Redesigning a nanobody loop by loop against ribosomal protein L7

The target is 50S ribosomal protein L7 from Bacillota, a protein of the large ribosomal subunit; the sequence used here may be just one domain of it. The binder is a nanobody, a single antibody domain that meets its target mostly through three loops, CDR1, CDR2 and CDR3. Every structure here is a model, and every verdict on binding comes from a computed score, not from an experiment.

Target sequence: MNQFVDVSKVIGMKQTLKAVKEGKALKVILAEDTDESIKKSIVECCDSHQITVERVETKVGLGKAGGIDRAAAVIAIIK

Starting nanobody: EVQLVESGGGLVQAGGSLRLSCAASGSIRRILLSRWYRQAPGKQRELVASIDSGGSTEYVDSVKGRFTISRDNAENTLYLQMNSLKPEDTAVYYCWDLILGTLIRPYWGQGTQVTVSS

Co-folded model of the target and the binder:
């Protein structure tokens, strides 16, 4: 087992917005069942910084994909 | 888990063309971002091209207009069409996919050799 290296990520709106504004975000993944105000904030920030937002269906699914035992509204993959 | 397998490398004369393929197999819900990298002997691995899930592409300046990245979503296969090849393009080419599976993780292929002779 091996040279397999996990990717760095941050979880949550505050950390994601910070990473995008600082130019550290490679990819942003947003759950569709997130509150509309949060989705608007993420999408607007990502658009203004030319970061594509990937959508997934649920916060529960995104939390699992991010390796945590709770729901996550948004995850940013870090450069 | 996920396995990436490159193919299509080989020896070609300058000015020629090659098409690289990278087939992804395994537990894949979605490919979020795909890239080709290359590494020439004695040099650092460098980004060549990337394509996101929406089809937006980016290229390093040295290959713009000569290389085209694309993806077949039905086959989970990434391509790099390489035209007007130069000796400076000689390298091992690697595919890289950021994949949503059980977890969000990056995966690397094993690499395929491209050699461009003068």

Residues are numbered sequentially along each chain as shown, not by an antibody scheme.

The site on the target is a mix of surfaces. Strands supply greasy side chains such as the target's F4, V5, L26, I29, V56, I75 and I77, a helix adds K64 and A65, and loops add V7, T52 and G67. Two charged target residues, K27 and E54, sit among them. In the starting model, the binder's CDR1 lies near the target's L26, K27 and E54, its CDR2 near T52 and E54, and its CDR3 runs past I77, A65, V7 and F4.

Each mutant below is built on the template, meaning the best design so far, and is compared with it.

Mutant 1. Q: What happens when R30I in CDR1 and L103R in CDR3 are made together? The binder's R30 packs against the target's E54, forms a salt bridge with it, and hydrogen-bonds to the backbone of R55. The binder's L103 rests on A65 of the target helix. A: The double mutant is more likely to bind, by the model, so both swaps enter the template. I30 still packs on E54, without the salt bridge. R103 packs on A65 and G67 and its side chain hydrogen-bonds to the backbone of K64. Nearby, T102 gains a backbone-to-backbone bond with A65 and I104 reaches I75, while L32 loses its backbone bond to K27 and L33 its packing on L26. The longer, polar arginine probably helps by reaching more of the helix end, but the two swaps cannot be credited separately.

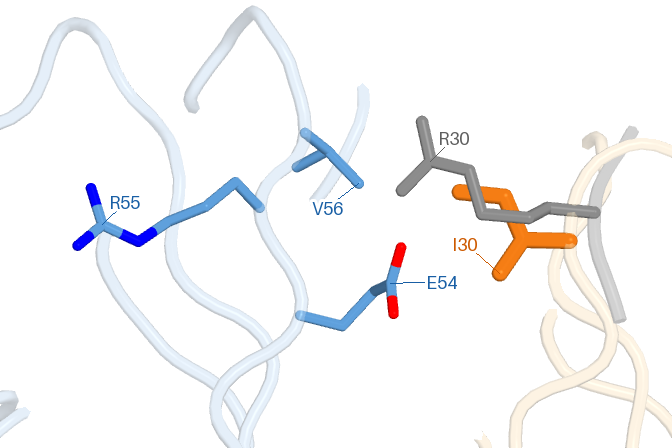
Close-up of the R30I swap near the target's E54, R55 and V56, with the old side chain in gray, the new one in orange and the target's residues in blue. Dashes in these pictures mark polar contacts in a single prediction; some don't hold up in repeat predictions, and the text doesn't count them.

Mutant 2. Q: Can the new arginine in CDR3 be exchanged for an acid, R103D? In the template, the binder's R103 packs on A65 and G67 and bonds to the backbone of K64. A: This swap is predicted to impair binding, and the template keeps R103. D103 only grazes A65. The neighboring T102 loses its backbone bond with A65, and I104 lets go of both I75 and I77. Aspartate is much shorter than arginine, which likely costs it the reach; its charge might have suited K64, yet no such pairing appears.

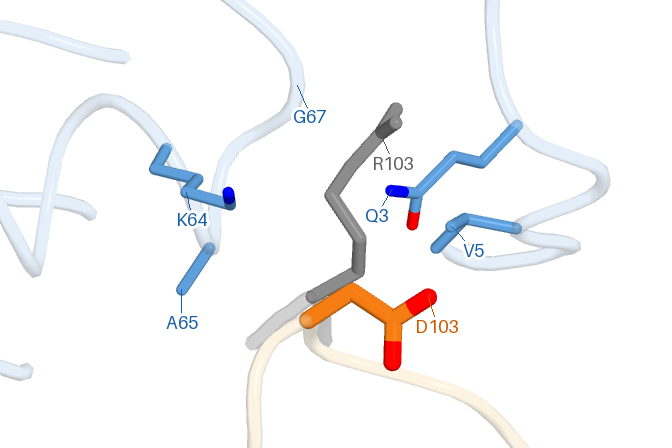
Close-up of the R103D swap with the target's Q3, V5, K64, A65 and G67.

Mutant 3. Q: What does a long, greasy side chain do in CDR2, with G54M? The binder's G54 has no side chain and makes only slight contact with the target's K27 and T52. A: By the model, the methionine mutant is less likely to bind, and G54 stays in the template. M54 does pack on T52, but over in CDR3 the binder's I104 loses its contact with I75. A likely reason is that a greasy chain gains little beside a polar threonine.

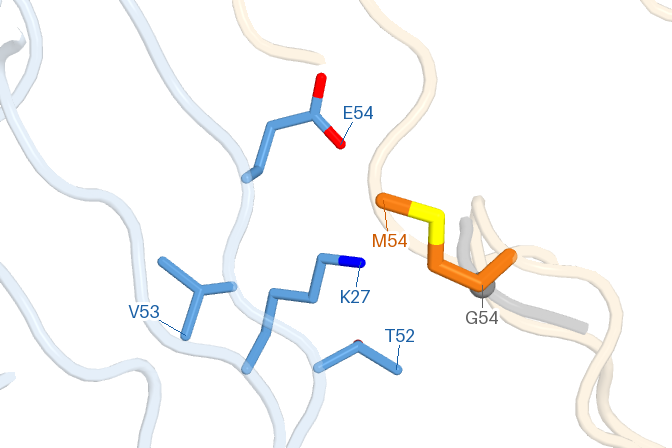
Close-up of the G54M swap with the target's K27, T52, V53 and E54.

Mutant 4. Q: How do G54T in CDR2 and L100A in CDR3 fare as a pair? The binder's G54 lies lightly against K27 and T52, while its L100 has loose contact with I29, V56 and A65. A: Binding is predicted to be impaired badly, and neither swap is kept. The model cannot place T54 or A100 reliably against the target, so there are no new contacts to read. Alanine is much smaller than leucine and may leave the greasy neighborhood underfilled, though the pair does not show which swap does the harm.

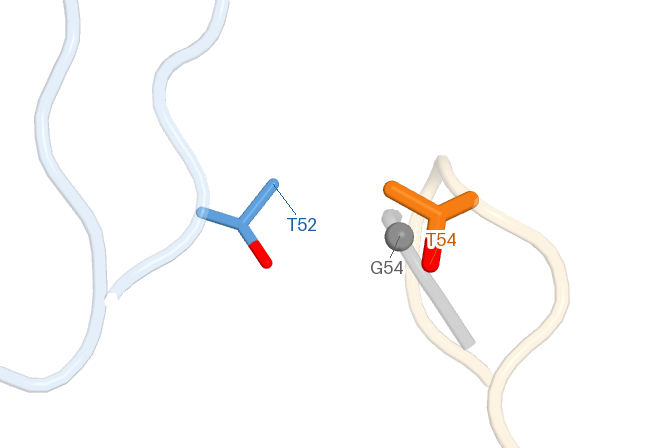
Close-up of the G54T swap beside the target's T52.

Mutant 5. Q: What if two neighbors in CDR3 change at once, T102F and R103G? The binder's T102 holds a backbone-to-backbone bond with A65, and its R103 packs on A65 and G67 while bonding to the backbone of K64. A: Far less likely to bind, by the model, this mutant leaves the template unchanged. Both F102 and G103 make only glancing contact with A65, and I104 loses I75. Glycine has no side chain with which to replace arginine's contacts, a probable part of the loss, but the effect of the bulky phenylalanine cannot be separated from it.

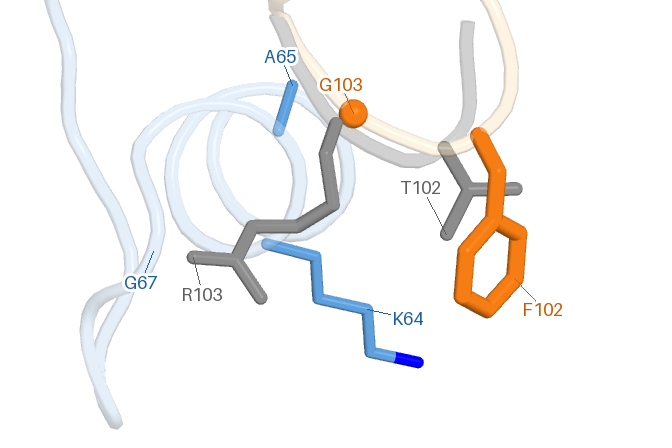
Close-up of the T102F and R103G swaps with the target's K64, A65 and G67.

Mutant 6. Q: Do the same two positions accept T102D with R103L? The contacts at stake are again T102's backbone bond to A65 and R103's hold on K64, A65 and G67. A: The pair is predicted to impair binding, and the template stays as it was. D102 sits only loosely by K64 and A65, L103 packs on A65 alone, and I104 drops its contact with I77. Leucine cannot make arginine's polar bond to the K64 backbone, which may explain part of the result, but the two swaps remain entangled.

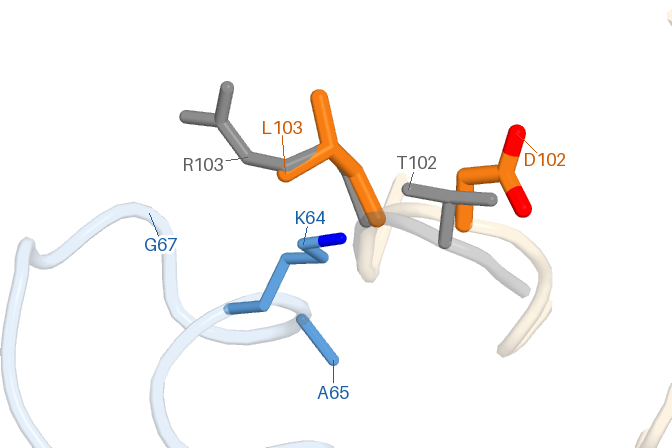
Close-up of the T102D and R103L swaps with the target's K64, A65 and G67.

Mutant 7. Q: Can an acid stand where CDR3 has a greasy residue, in L98D? The binder's L98 packs on V7 and I77 of the target. A: The swap is predicted to impair binding severely, and L98 stays. The model finds no dependable placement for D98 against the target. The likely cause is simple: a charged side chain is a poor partner for a valine and an isoleucine.

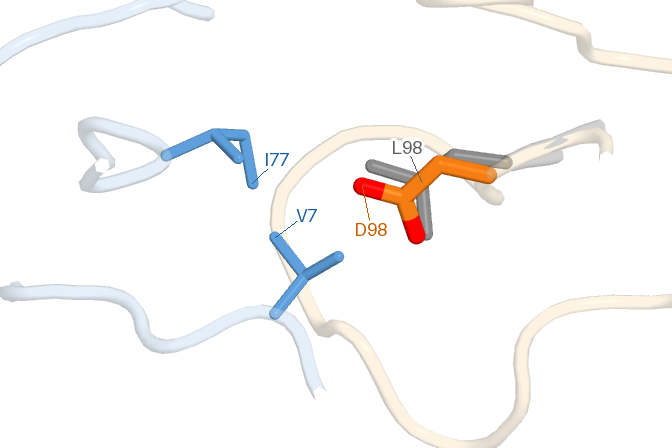
Close-up of the L98D swap, laid onto the earlier design's pose, with the target's V7 and I77.

Mutant 8. Q: Does the shape of a greasy side chain matter in CDR1, with L33I? The binder's L33 makes only faint contact with the target's L26. A: The mutant is more likely to bind, by the model, and I33 joins the template. It now packs on both L26 and K27. Leucine and isoleucine are equally greasy and equal in size, so the gain probably comes from the different branching, which seems to fit this spot better.

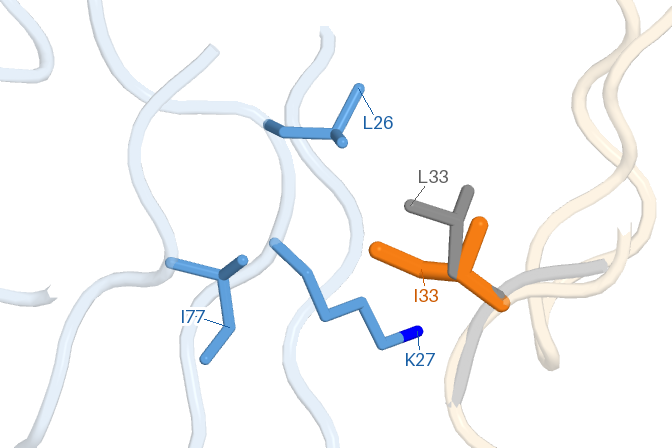
Close-up of the L33I swap with the target's L26, K27 and I77.

Mutant 9. Q: What does a large positive side chain do in CDR2, with S53R? The binder's small S53 hydrogen-bonds to both K27 and E54. A: Despite a new salt bridge, this swap is predicted to impair binding, and S53 is retained. R53 packs on E54 and pairs with its charge, but the bond to K27 is gone. Arginine and lysine are both positive, so crowding near K27 may cancel what E54 offers.

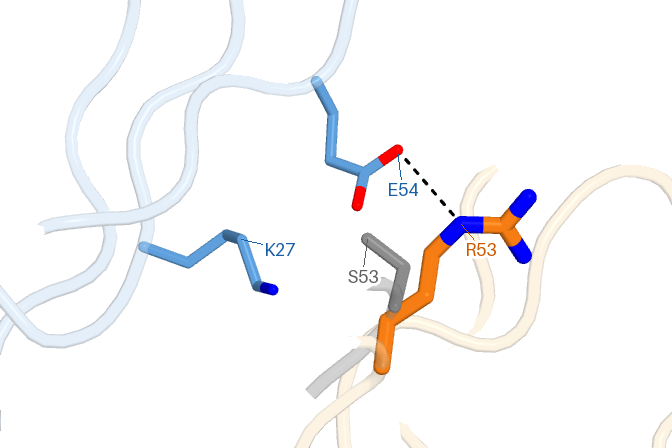
Close-up of the S53R swap with the target's K27 and E54.

Mutant 10. Q: How does a negative charge behave one position along, with G54D? The binder's G54 makes only slight contact with K27 and T52. A: The mutant is predicted to bind about as well as the template, which keeps its glycine. D54 packs on T52, and L32 regains a backbone bond to K27, while T102 loses its backbone bond with A65. Polar aspartate suits polar T52, and these gains and losses may roughly balance.

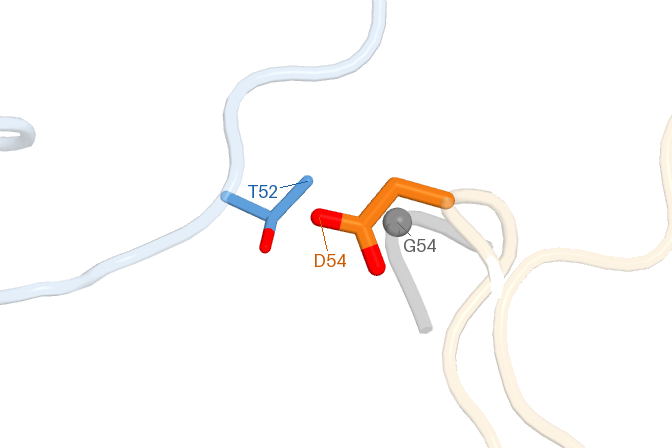
Close-up of the G54D swap beside the target's T52.

Mutant 11. Q: And a longer, uncharged polar side chain at the same place, G54Q? The starting point is the same glycine, lightly touching K27 and T52. A: No real change in binding is predicted, and G54 remains in the template. Q54 packs on T52, and its side chain hydrogen-bonds to the backbone of V53. The polar chain seems at home here, but the contacts do not say why the extra bond brings no predicted gain.

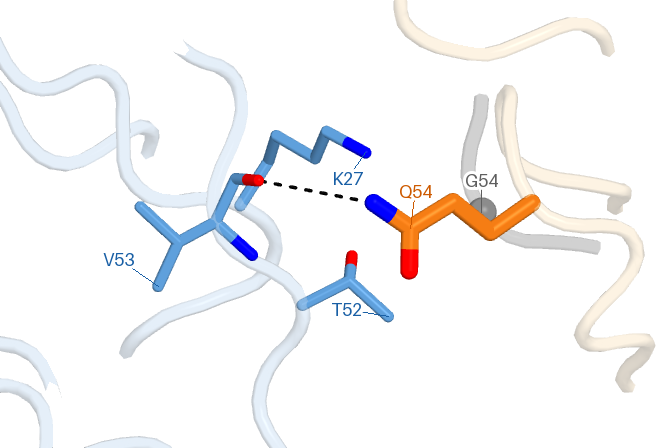
Close-up of the G54Q swap with the target's K27, T52 and V53.

Mutant 12. Q: Does CDR2 need its acid at position 52, or will D52T do? In the template, the binder's D52 has only weak contact with K27 and T52. A: The model rates the two as equally likely to bind, and D52 stays. T52 of the binder lies loosely by the target's L26, and S53 loses its hydrogen bond to E54. Since D52 forms no firm contact in this template, removing its charge may cost little.

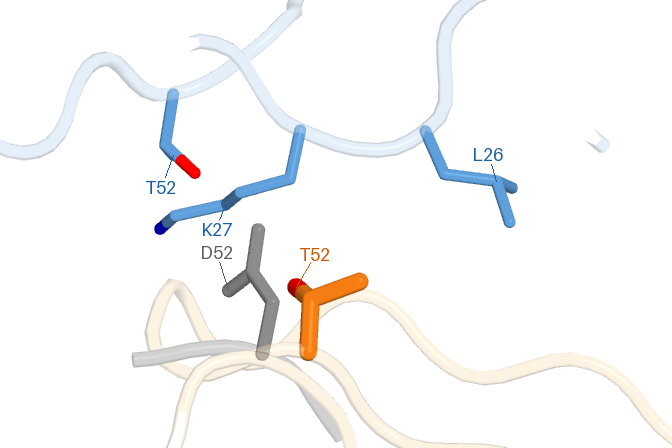
Close-up of the D52T swap with the target's L26, K27 and T52.

Mutant 13. Q: What follows from trading a rigid residue in CDR3 for a small one, P106A? The binder's P106 packs on the target's V7. A: This swap is predicted to improve binding, and A106 goes into the template. Its backbone now bonds to the backbone of V5, and R105 and Y107 on either side both pack on F4. T102 loses its backbone bond with A65. Proline's ring limits both its flexibility and its backbone bonding, so alanine probably lets this stretch lie better along the target's strand.

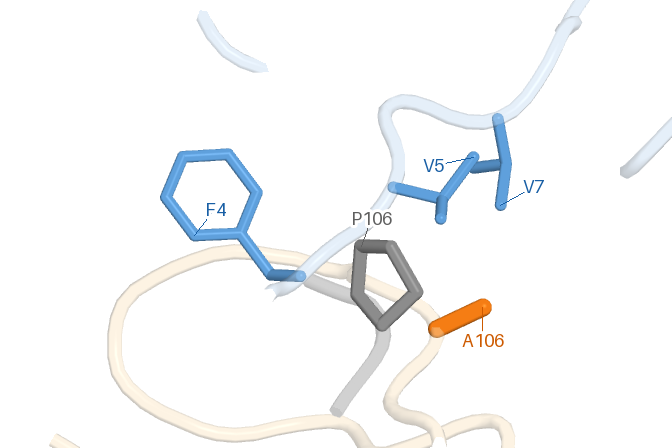
Close-up of the P106A swap with the target's F4, V5 and V7.

Mutant 14. Q: Can two contact residues take close relatives, S53N in CDR2 and I104V in CDR3? The binder's S53 hydrogen-bonds to K27 and E54; its I104 packs on A65 and I77 and shares a backbone-to-backbone bond with A65. A: By the model, the pair is less likely to bind, and neither swap is kept. N53 retains both hydrogen bonds. V104 keeps the backbone bond and the packing on I77 but not the packing on A65; L32 also loses I29, and R103 loses A65. Valine is smaller than isoleucine and may fill the greasy patch less well, but N53 is not cleared of blame.

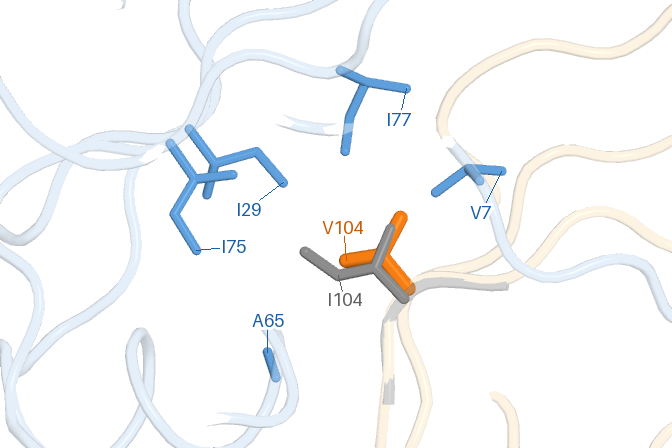
Close-up of the I104V swap with the target's V7, I29, A65, I75 and I77.

Mutant 15. Q: What if both residues flanking A106 change, through R105L and Y107N? In the template, the binder's R105 and Y107 both pack on F4. A: Binding is predicted to be greatly impaired, so the template holds on to R105 and Y107. L105 and N107 still pack on F4, so the contacts alone do not account for so large a drop. Losing tyrosine's aromatic ring beside a phenylalanine may contribute, but the swaps were not tested apart.

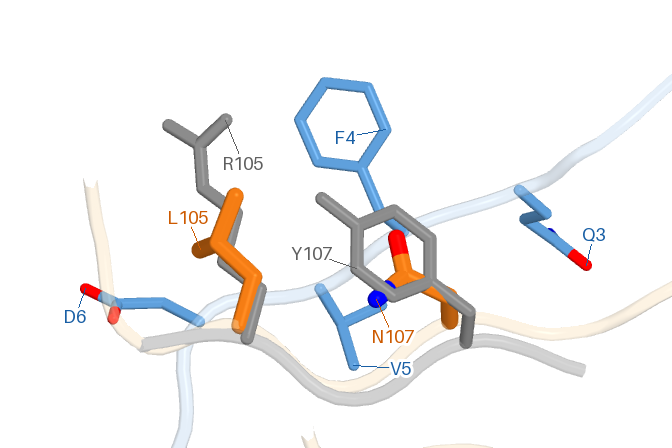
Close-up of the R105L and Y107N swaps with the target's Q3, F4, V5 and D6.

Mutant 16. Q: What does T102D do on its own, now that the template has A106? The binder's T102 has only loose contact with K64 and A65. A: Binding is predicted to be much the same, and T102 stays. D102 touches the same two residues just as lightly, while R103 loses its packing on A65. With so little contact at position 102 before or after, the side chain probably matters little in this template.

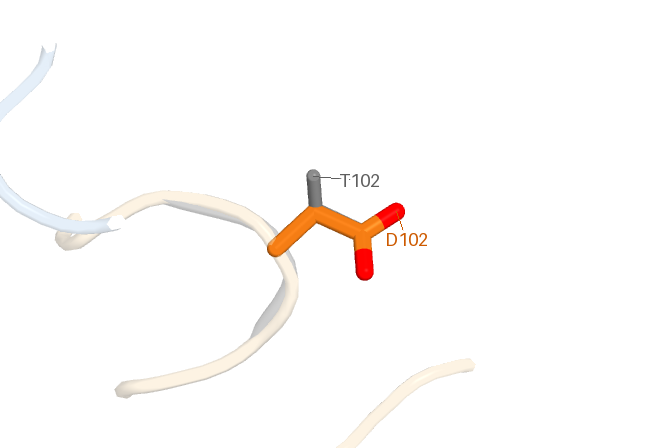
Close-up of the T102D swap, where no target residue is close enough to be drawn.

Mutant 17. Q: How does G54D in CDR2 do when paired with L100I in CDR3? The binder's G54 has no steady contact with the target, and its L100 lies loosely against V56 and A65. A: The pair is more likely to bind, by the model, and both swaps enter the template. D54 packs on T52, and I100 lightly touches I29 as well as V56 and A65. D52 forms a salt bridge with K27 and I104 packs on I75, though R103 loses A65. The new pairing of opposite charges at K27 is a plausible source of the gain. G54D alone made no real difference in an earlier template, so the benefit may come from L100I, from the combination or from the changed background.

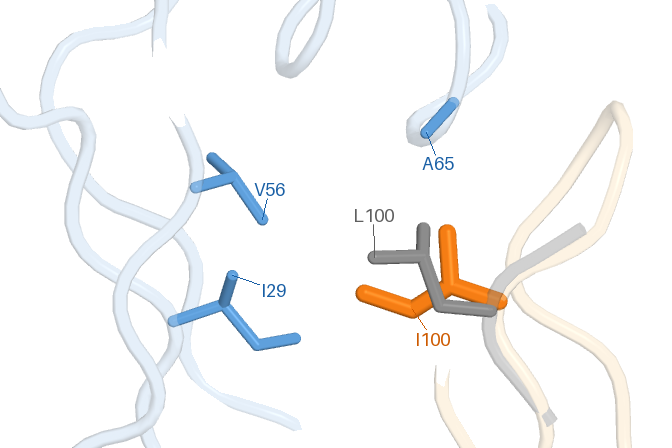
Close-up of the L100I swap with the target's I29, V56 and A65.

Mutant 18. Q: Can CDR1 carry a positive charge at its center, with L32K? The binder's L32 packs on K27, I29 and E54, and its backbone bonds to K27. A: The swap is predicted to impair binding strongly, and L32 stays. K32 packs on E54 and forms a salt bridge with it, but the contacts with K27 and I29 disappear. The whole pose shifts: I30 leaves E54, D52 leaves T52 and L98 leaves I77, while I104 picks up V7. Placing a lysine near the target's K27 sets like charges close together, a likely reason the exchange is a poor one.

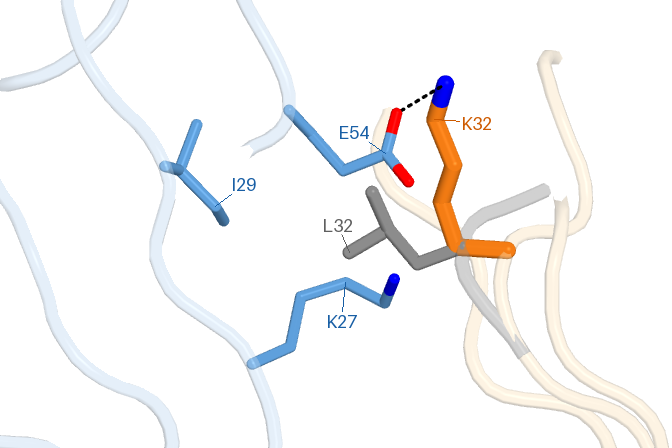
Close-up of the L32K swap with the target's K27, I29 and E54.

The best design is therefore the template as mutant 17 left it, carrying R30I, L33I, G54D, L100I, L103R and P106A. It is predicted to be far more likely to bind than the starting nanobody.

Final nanobody: EVQLVESGGGLVQAGGSLRLSCAASGSIRIILISRWYRQAPGKQRELVASIDSDGSTEYVDSVKGRFTISRDNAENTLYLQMNSLKPEDTAVYYCWDLIIGTRIRAYWGQGTQVTVSS

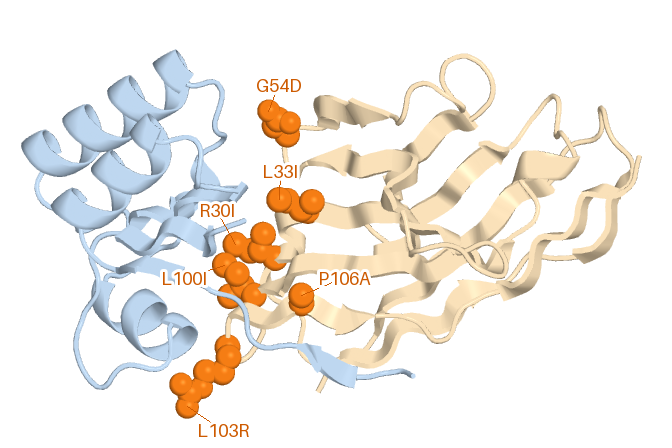
The whole final complex, with the target in pale blue, the binder in pale orange and the side chains that differ from the start shown as orange spheres.

What does this target want from a binder? The predictions favor a greasy CDR1 over the target's L26, K27, I29 and E54. L32 and I33 carry that contact, and isoleucine is preferred to leucine at 33. A lysine at 32 is strongly disfavored, even though it pairs with E54. I30 belongs to the best design, but its swap was never tested apart from L103R.

In CDR2, the predictions favor small or polar side chains around the target's K27, T52 and E54. S53 serves both charged residues, and arginine there looks worse. At 54, aspartate and glutamine are tolerated and methionine is disfavored; aspartate is in the best design, though only its pairing with L100I brought a predicted gain. D52 forms a salt bridge with K27 in the final model, although threonine did equally well there in an earlier template.

CDR3 needs greasy side chains at 98 and 104, facing the target's A65, I75 and I77. An acid at 98 is strongly disfavored, and trimming I104 to valine looks unhelpful, with the caveat that S53N came along. At 103, arginine is favored over aspartate; leucine and glycine also did worse, but only alongside changes at 102. Alanine at 106 is favored over proline, bringing a backbone bond to V5. R105 and Y107, which pack on F4, are best left as a pair, since changing both is predicted to be very costly.

The broader lesson is to be wary of a new salt bridge with E54. Both swaps that gained one, S53R and L32K, gave up contact with K27, and both are predicted to bind less well.